User: The target is the Transport-associated OB type 1 domain-containing protein from Sulfuricurvum.

Target sequence: MNAMVARVEDIKSDEFFSCITVRVNGTDLKLLKTEAPKWLHVGDEVECRIQEAAIAICKGAKEGSVSIENHLKGELQHFRKGIVLSEVSVDTPCGKLSSLITTDAFERMALCEGCEVTLLLKAVDIKLLPVLGDASYEKCKEKLYQVQN

Starting binder sequence: GEKAREQREKQSLKDIFNRFVGKLKRFAKKSKTDKTLTPSLFKKLFKVFLLDINDITSDPYISERALRLASRIVKKSTKLFNKAYKIVKKNNQ

Predicted structure:
């Protein structure tokens, strides 16, 4: 499970959905939820998590070609090639992220250490959690309970 | 305390569920006249709701009782979604 600490920059909602924009080291990420959690406010620190299997890899910039909301440029650092699945570790502005793809895809793309790649993260696949194990975690929990109570 | 935290976790899950049920009903009702409320968009609403539940259940400190409540909510929500989905499909004909 990949994890990043982010700051909430914007919350835009309609009747059915909320789009939350967070910032990690100057890079914006879009998250899609049915509602912003009641404890969540602009300016809060949050933890964002995404499964390795939910991260796609492409070569080059694809922003105009694909509907996936989040594009992170990075450099492939390590990989572990299995018979069926390959795990790929990529350095990005948001930190080191791991992607899990089929070995067939890994080979077809001719991926190697030092490859420049773009990681693709769907807004629906990014989990939003309070920051854990510090004062920010307890502060987020208090905000949640204050709204409900 | 630990019991107070567990009760708040369970209340948050119940609140998310109740708001989702409201969204299901409103979506199905409005789909009679608003053709942008498609079956595909309705499936996305349900998928995003399941991911919203997963946001809560992914907390490493989540209580076992809150996890059990989340499981029951997912089962209930799936049944309600399937019933409403038939209505949304009919309205989009």
């Amino acid at each position: 499970m990949n994890a990043m600490v982010a700051r909430v920059e914007d919350i835009k909602s309609d009747e059915f959905f909320s789009c939350i924009t967070v910032r990690v080291n100057g890079t914006d990420l879009k998250l899609l939820k049915t509602e912003a959690p009641k404890w969540l406010h602009v300016g809060d620190e949050v933890e964002c998590r995404i499964q390795e299997a939910a991260i796609a890899i492409c070569k080059g910039a694809k922003e105009g070609s694909v509907s996936i909301e989040n594009h992170l440029k990075g450099e492939l650092q390590h990989f572990r090639k299995g018979i069926v699945l390959s795990e790929v570790s990529v350095d990005t502005p948001c930190g080191k992220l791991s992607s899990l793809i089929t070995t067939d895809a890994f080979e077809r793309m001719a991926l190697c250490e030092g490859c420049e790649v773009t990681l693709l993260l769907k807004a629906v696949d990014i989990k939003l959690l309070p920051v854990l194990g510090d004062a920010s975690y307890e502060k987020c929990k208090e905000k949640l309970y204050q709204v409900q109570n | 305390g630990e019991k107070a935290r567990e009760q708040r976790e369970k209340q948050s899950l119940k609140d998310i569920f109740n708001r989702f049920v409201g969204k299901l009903k409103r979506f199905a009702k409005k789909s009679k006249t608003d053709k942008t409320l498609t079956p595909s968009l309705f499936k996305k609403l349900f998928k995003v709701f399941l991911l919203d539940i997963n946001d809560i259940t992914s907390d490493p400190y989540i209580s076992e009782r809150a996890l059990r409540l989340a499981s029951r909510i997912v089962k209930k929500s799936t049944k309600l979604f399937n019933k409403a989905y038939k209505i949304v499909k009919k309205n989009n004909q």

Model: Every structure and outcome here is computed, so each verdict reflects a model's assessment of the interface and not a measurement.

User: What do K23N and V48I do to the binder?

Model: The pair is predicted to be strongly deleterious. In the parent sequence, K23 on helix 1 hydrogen-bonds to the target backbone at E15, F16 and T34 and forms a salt bridge with E35. V48 on helix 2 nestles among target F17, L32, K33 and T34. The candidate cannot be placed reliably on the target, so its contacts are unknown. Asparagine may be too short to replace lysine, and isoleucine may crowd the valine site, but their effects cannot be separated. Neither is kept.

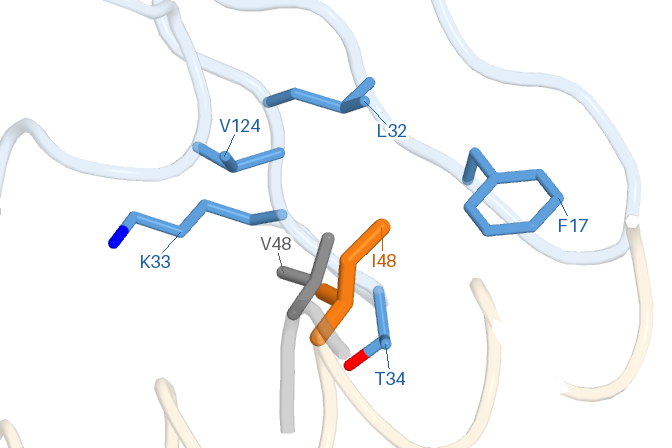
Binder V48I beside target F17, L32, K33 and T34, with the old side chain gray, the new one orange and target residues blue. Each close-up shows one of several predicted models, with close polar atoms joined by dashes; only those that persist from model to model count as bonds in the text.

User: What about E9V, on helix 1?

Model: It is predicted to be neutral. Neither glutamate nor valine holds a lasting contact with the target. Elsewhere, binder I16 comes against target E35, while binder K23 loses its bond to the target E15 backbone and its packing against T34. The parent sequence stays as it is.

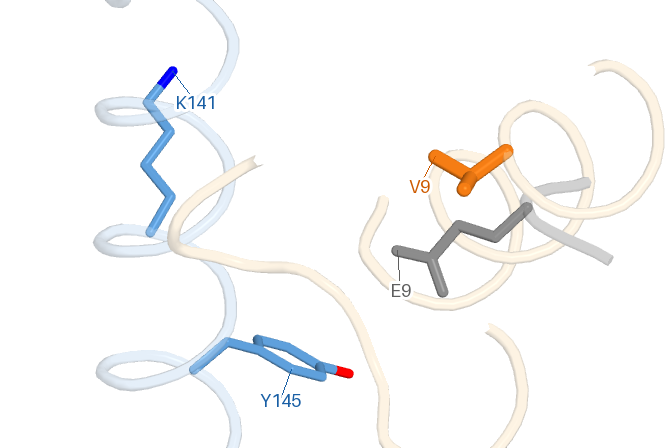
Binder E9V, shown with target K141 and Y145.

User: How does a candidate with L41H and P60I fare?

Model: Predicted affinity decreases sharply. Binder L41 on helix 2 rests against target F17 in the parent sequence, whereas the loop residue P60 only grazes target R49. No dependable binding arrangement emerges for the candidate. Putting a more polar histidine in a hydrophobic contact could be costly, as could freeing a loop that proline restrains. Both substitutions are dropped.

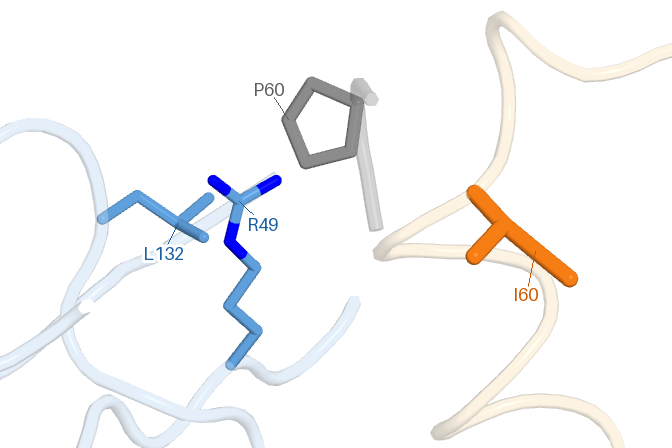
Binder P60I, overlaid on the parent pose, near target R49 and L132.

User: And V48S alone?

Model: This is predicted to be highly deleterious. Valine's packing against target F17, L32, K33 and T34 gives way to a complex too uncertain to interpret. Serine is smaller and polar, so it probably leaves this largely nonpolar space underfilled. V48 stays.

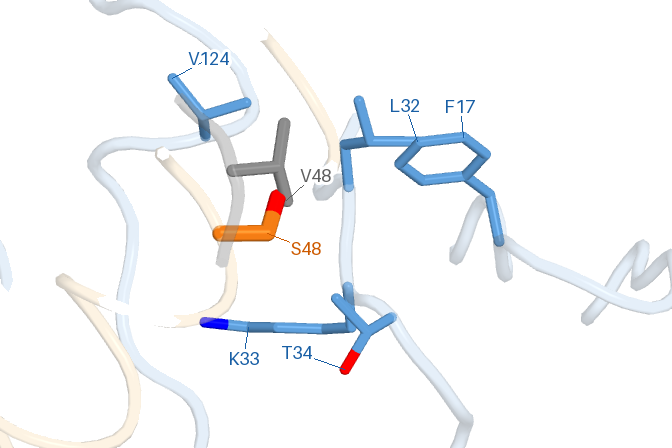
Binder V48S among target F17, L32, K33, T34 and V124.

User: What happens with S58F, at the end of helix 2?

Model: Predicted affinity is essentially unchanged. Serine only brushes target R49 and K127, while phenylalanine lies against both and also reaches M1 and L129. Binder K23 meanwhile loses its bond to the target E15 backbone and its packing against T34. Touching more of the target evidently need not improve a design, and S58 is retained.

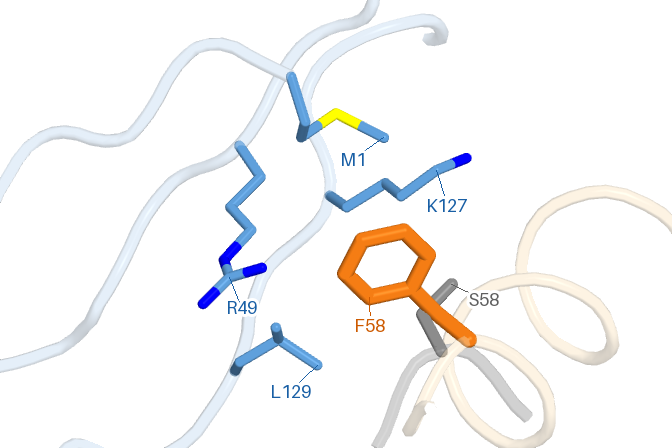
Binder S58F with target M1, R49, K127 and L129.

User: How does K23R compare with the parent sequence?

Model: Predicted affinity decreases greatly. Lysine reaches the target backbone at E15, F16 and T34, but with arginine the model finds no convincing placement for the binder. The positive charge is preserved, which suggests that shape matters: a compact ammonium group may fit among backbone carbonyls where a broad, flat guanidinium cannot. K23 remains.

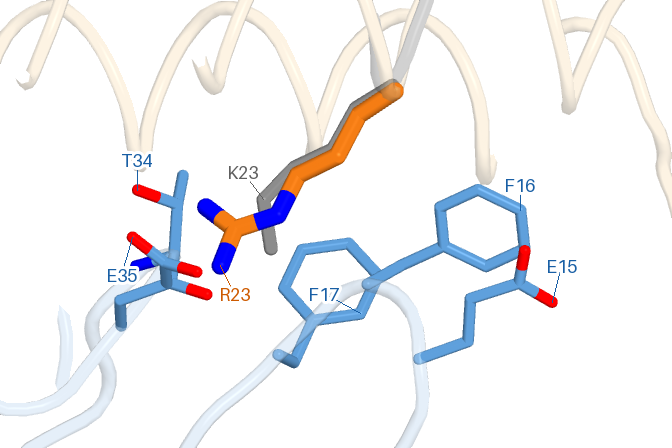
Binder K23R, superimposed on the parent pose, with target E15, F16, F17, T34 and E35.

User: What is the effect of D55Y, on helix 2?

Model: It is predicted to be severely deleterious. Aspartate makes a salt bridge with target K33, lies against K127 and hydrogen-bonds to the L128 backbone. With tyrosine, the binder's position becomes uncertain. A small carboxylate seems well suited to this spot between lysines, whereas tyrosine removes the charge and adds bulk. The substitution is discarded.

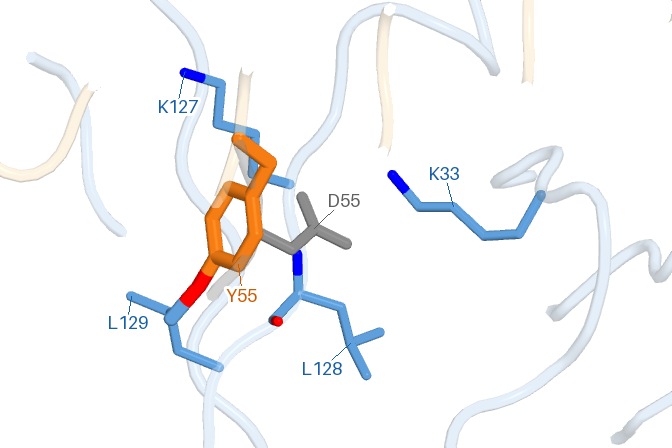
Binder D55Y beside target K33, K127, L128 and L129.

User: What about R19S, on helix 1?

Model: Predicted affinity increases. Arginine forms a salt bridge with target E35, but also brings its positive charge close to target K38. Serine hydrogen-bonds to E35 without that charge, so relief of repulsion plausibly outweighs the lost salt bridge. Binder K23 again gives up its bond to the target E15 backbone and its packing against T34. R19S enters the parent sequence.

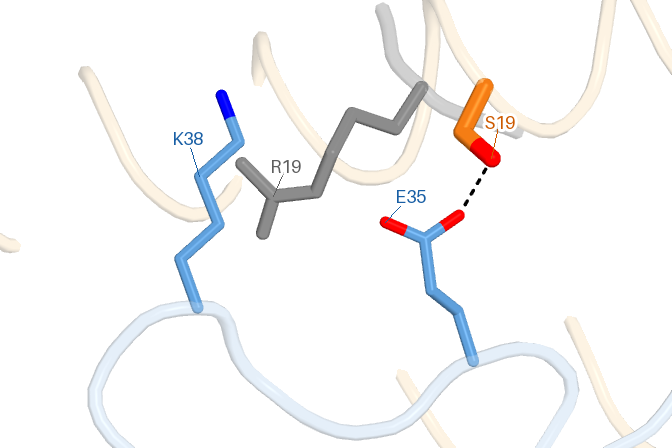
Binder R19S with target E35 and K38.

User: What do E9H and I16L do on that background?

Model: Together they are predicted to be strongly beneficial. Both lie on helix 1. H9, like the glutamate before it, has no persistent target contact, while L16 settles against target E35, which I16 does not steadily touch in the parent sequence. Leucine also favors helices more than isoleucine does. However, I16 touches E35 in the neutral E9V candidate, so that contact hardly explains so large a gain, and neither substitution can be credited alone. Both are carried forward.

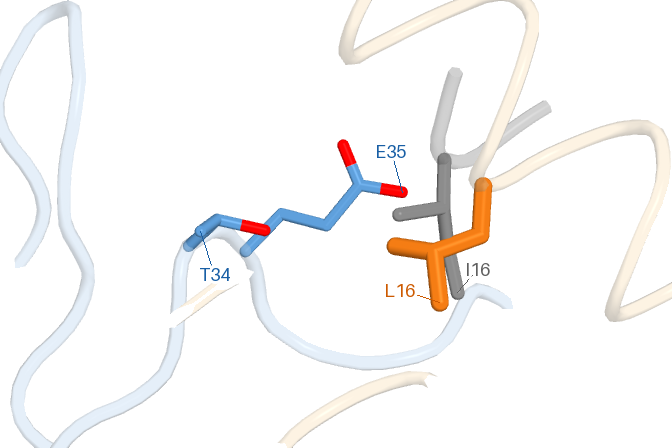
Binder I16L next to target T34 and E35.

User: How does F27N, further along helix 1, turn out?

Model: It brings a large decrease in predicted affinity. Phenylalanine sits against target F16. Asparagine still touches F16 and adds a hydrogen bond to target E15, but binder K30 loses its salt bridge to E15, and binder L16 leaves target E35. A new contact between binder L41 and target F16 does not compensate. The likely lesson is that a small amide covers F16 poorly compared with an aromatic ring. F27 is kept.

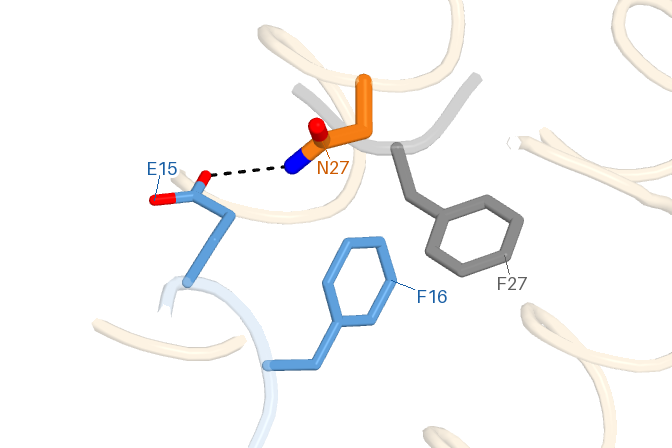
Binder F27N beside target E15 and F16.

User: And D55L combined with S58N?

Model: This candidate is predicted to be very deleterious. In the parent sequence, both positions touch target K127, and D55 also engages target K33 and the L128 backbone. The candidate yields no trustworthy complex. Leucine cannot make aspartate's polar interactions, which fits the D55Y result, though S58N may contribute. Neither is adopted.

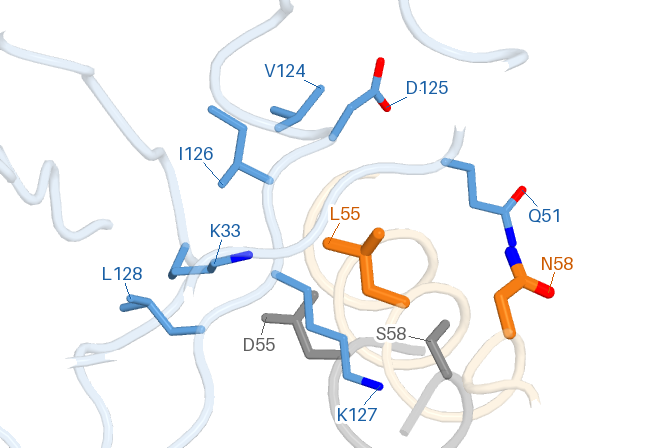
Binder D55L and S58N, with target residues including K33, K127 and L128.

User: What follows from D15S with D52E?

Model: Predicted affinity decreases steeply. On helix 1, D15 forms a salt bridge with target K38, whereas serine has no stable partner. On helix 2, E52 preserves aspartate's packing against target K33 and T34 and its hydrogen bonds to T34. Yet the binder shifts: its K23 regains contacts with target E15 and T34, its L16 leaves target E35, and its D55 loses the bond to target L128. The missing salt bridge, the longer acid or both could be responsible. The parent sequence is unchanged.

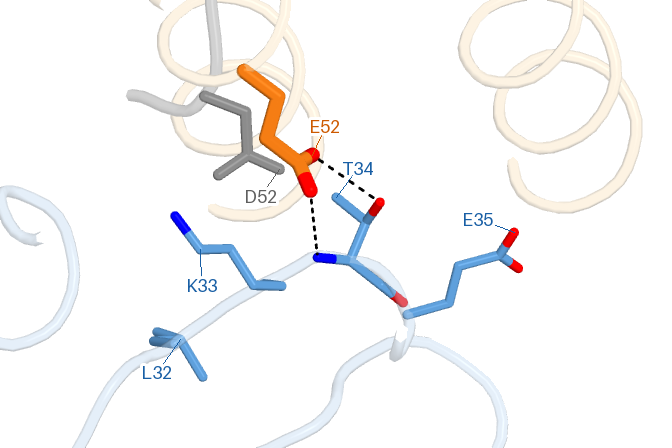
Binder D52E with target L32, K33, T34 and E35.

User: What does D55M do by itself?

Model: It is predicted to be strongly deleterious. Aspartate's links to target K33, K127 and L128 give way to an unresolved placement. Flexible methionine fares poorly, as rigid tyrosine does, so the shared problem is probably the missing carboxylate. D55 stays.

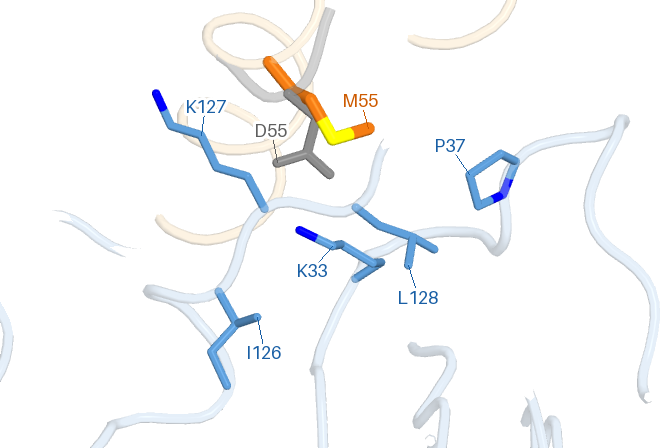
Binder D55M near target K33, P37, I126, K127 and L128.

User: How about the loop substitutions L37G and D59M?

Model: Predicted affinity decreases. Glycine gives up leucine's contact with target F16. Methionine rests on target P130, whereas aspartate only skims L129 and L132. Binder S58 gains a hydrogen bond to target K127, but binder D55 loses its bond to target L128, and binder K30 no longer packs against target E15. Uncovering F16 is a plausible cause, although it is not isolated here. Both substitutions are left behind.

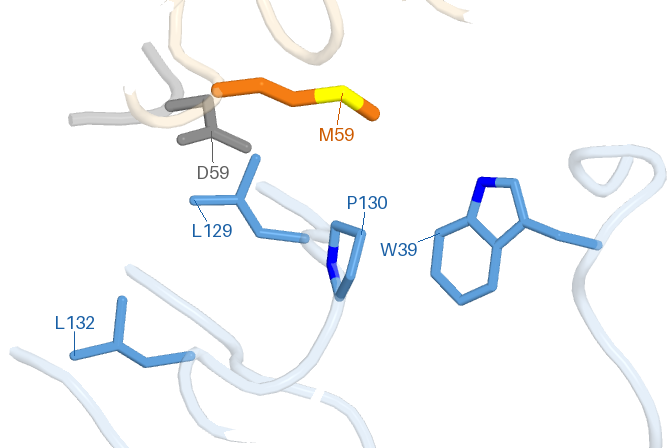
Binder D59M with target W39, L129, P130 and L132.

User: And R8F, early in helix 1?

Model: It is predicted to be beneficial. Arginine makes no sustained target contact, but phenylalanine tucks among target W39, P130, Y137, C140, K141 and L144. Nearby, binder R5 gains a salt bridge with target D134 and touches Y137, and binder Q7 hydrogen-bonds to target K141. The ring appears to anchor this end of the helix on a mostly hydrophobic patch. R8F is kept.

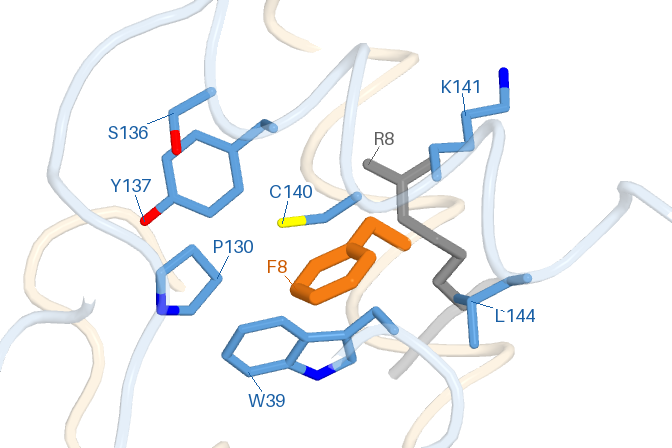
Binder R8F among target W39, P130, Y137, C140, K141 and L144.

User: Which candidate ranks best overall?

Model: The one carrying R8F, E9H, I16L and R19S. Its predicted affinity is far above that of the starting binder, and its interface is modelled with confidence.

Its sequence: GEKAREQFHKQSLKDLFNSFVGKLKRFAKKSKTDKTLTPSLFKKLFKVFLLDINDITSDPYISERALRLASRIVKKSTKLFNKAYKIVKKNNQ

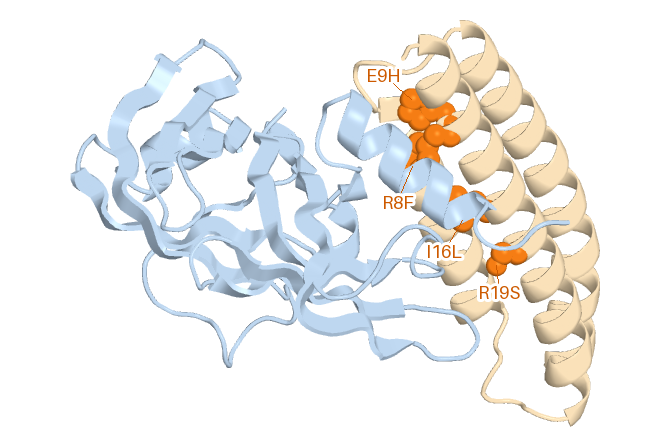
The whole final complex, with the target pale blue, the binder pale orange and side chains that differ from the start as orange spheres.

User: What does this target want from a binder?

Model: The predictions favor hydrophobic cover over target F16 and F17, supplied by binder F27, L37, L41, L45 and V48. The evidence is clearest for an aromatic ring at 27 and a compact nonpolar side chain at 48. They also favor specific polar anchors: lysine at 23 for the target backbone, and aspartate at 55 for target K33 and L128. Aspartates at 15 and 52 look worth preserving, though they are only changed together.

Along helix 1, the predictions favor phenylalanine at 8 for the patch around target W39 and Y137, a small uncharged hydrogen-bonding residue at 19, and L16 together with H9. They argue against small polar residues in the hydrophobic cluster, arginine at 23, loss of the acid at 55 and positive charge beside target K38. Extra bulk at 58 brings no predicted gain.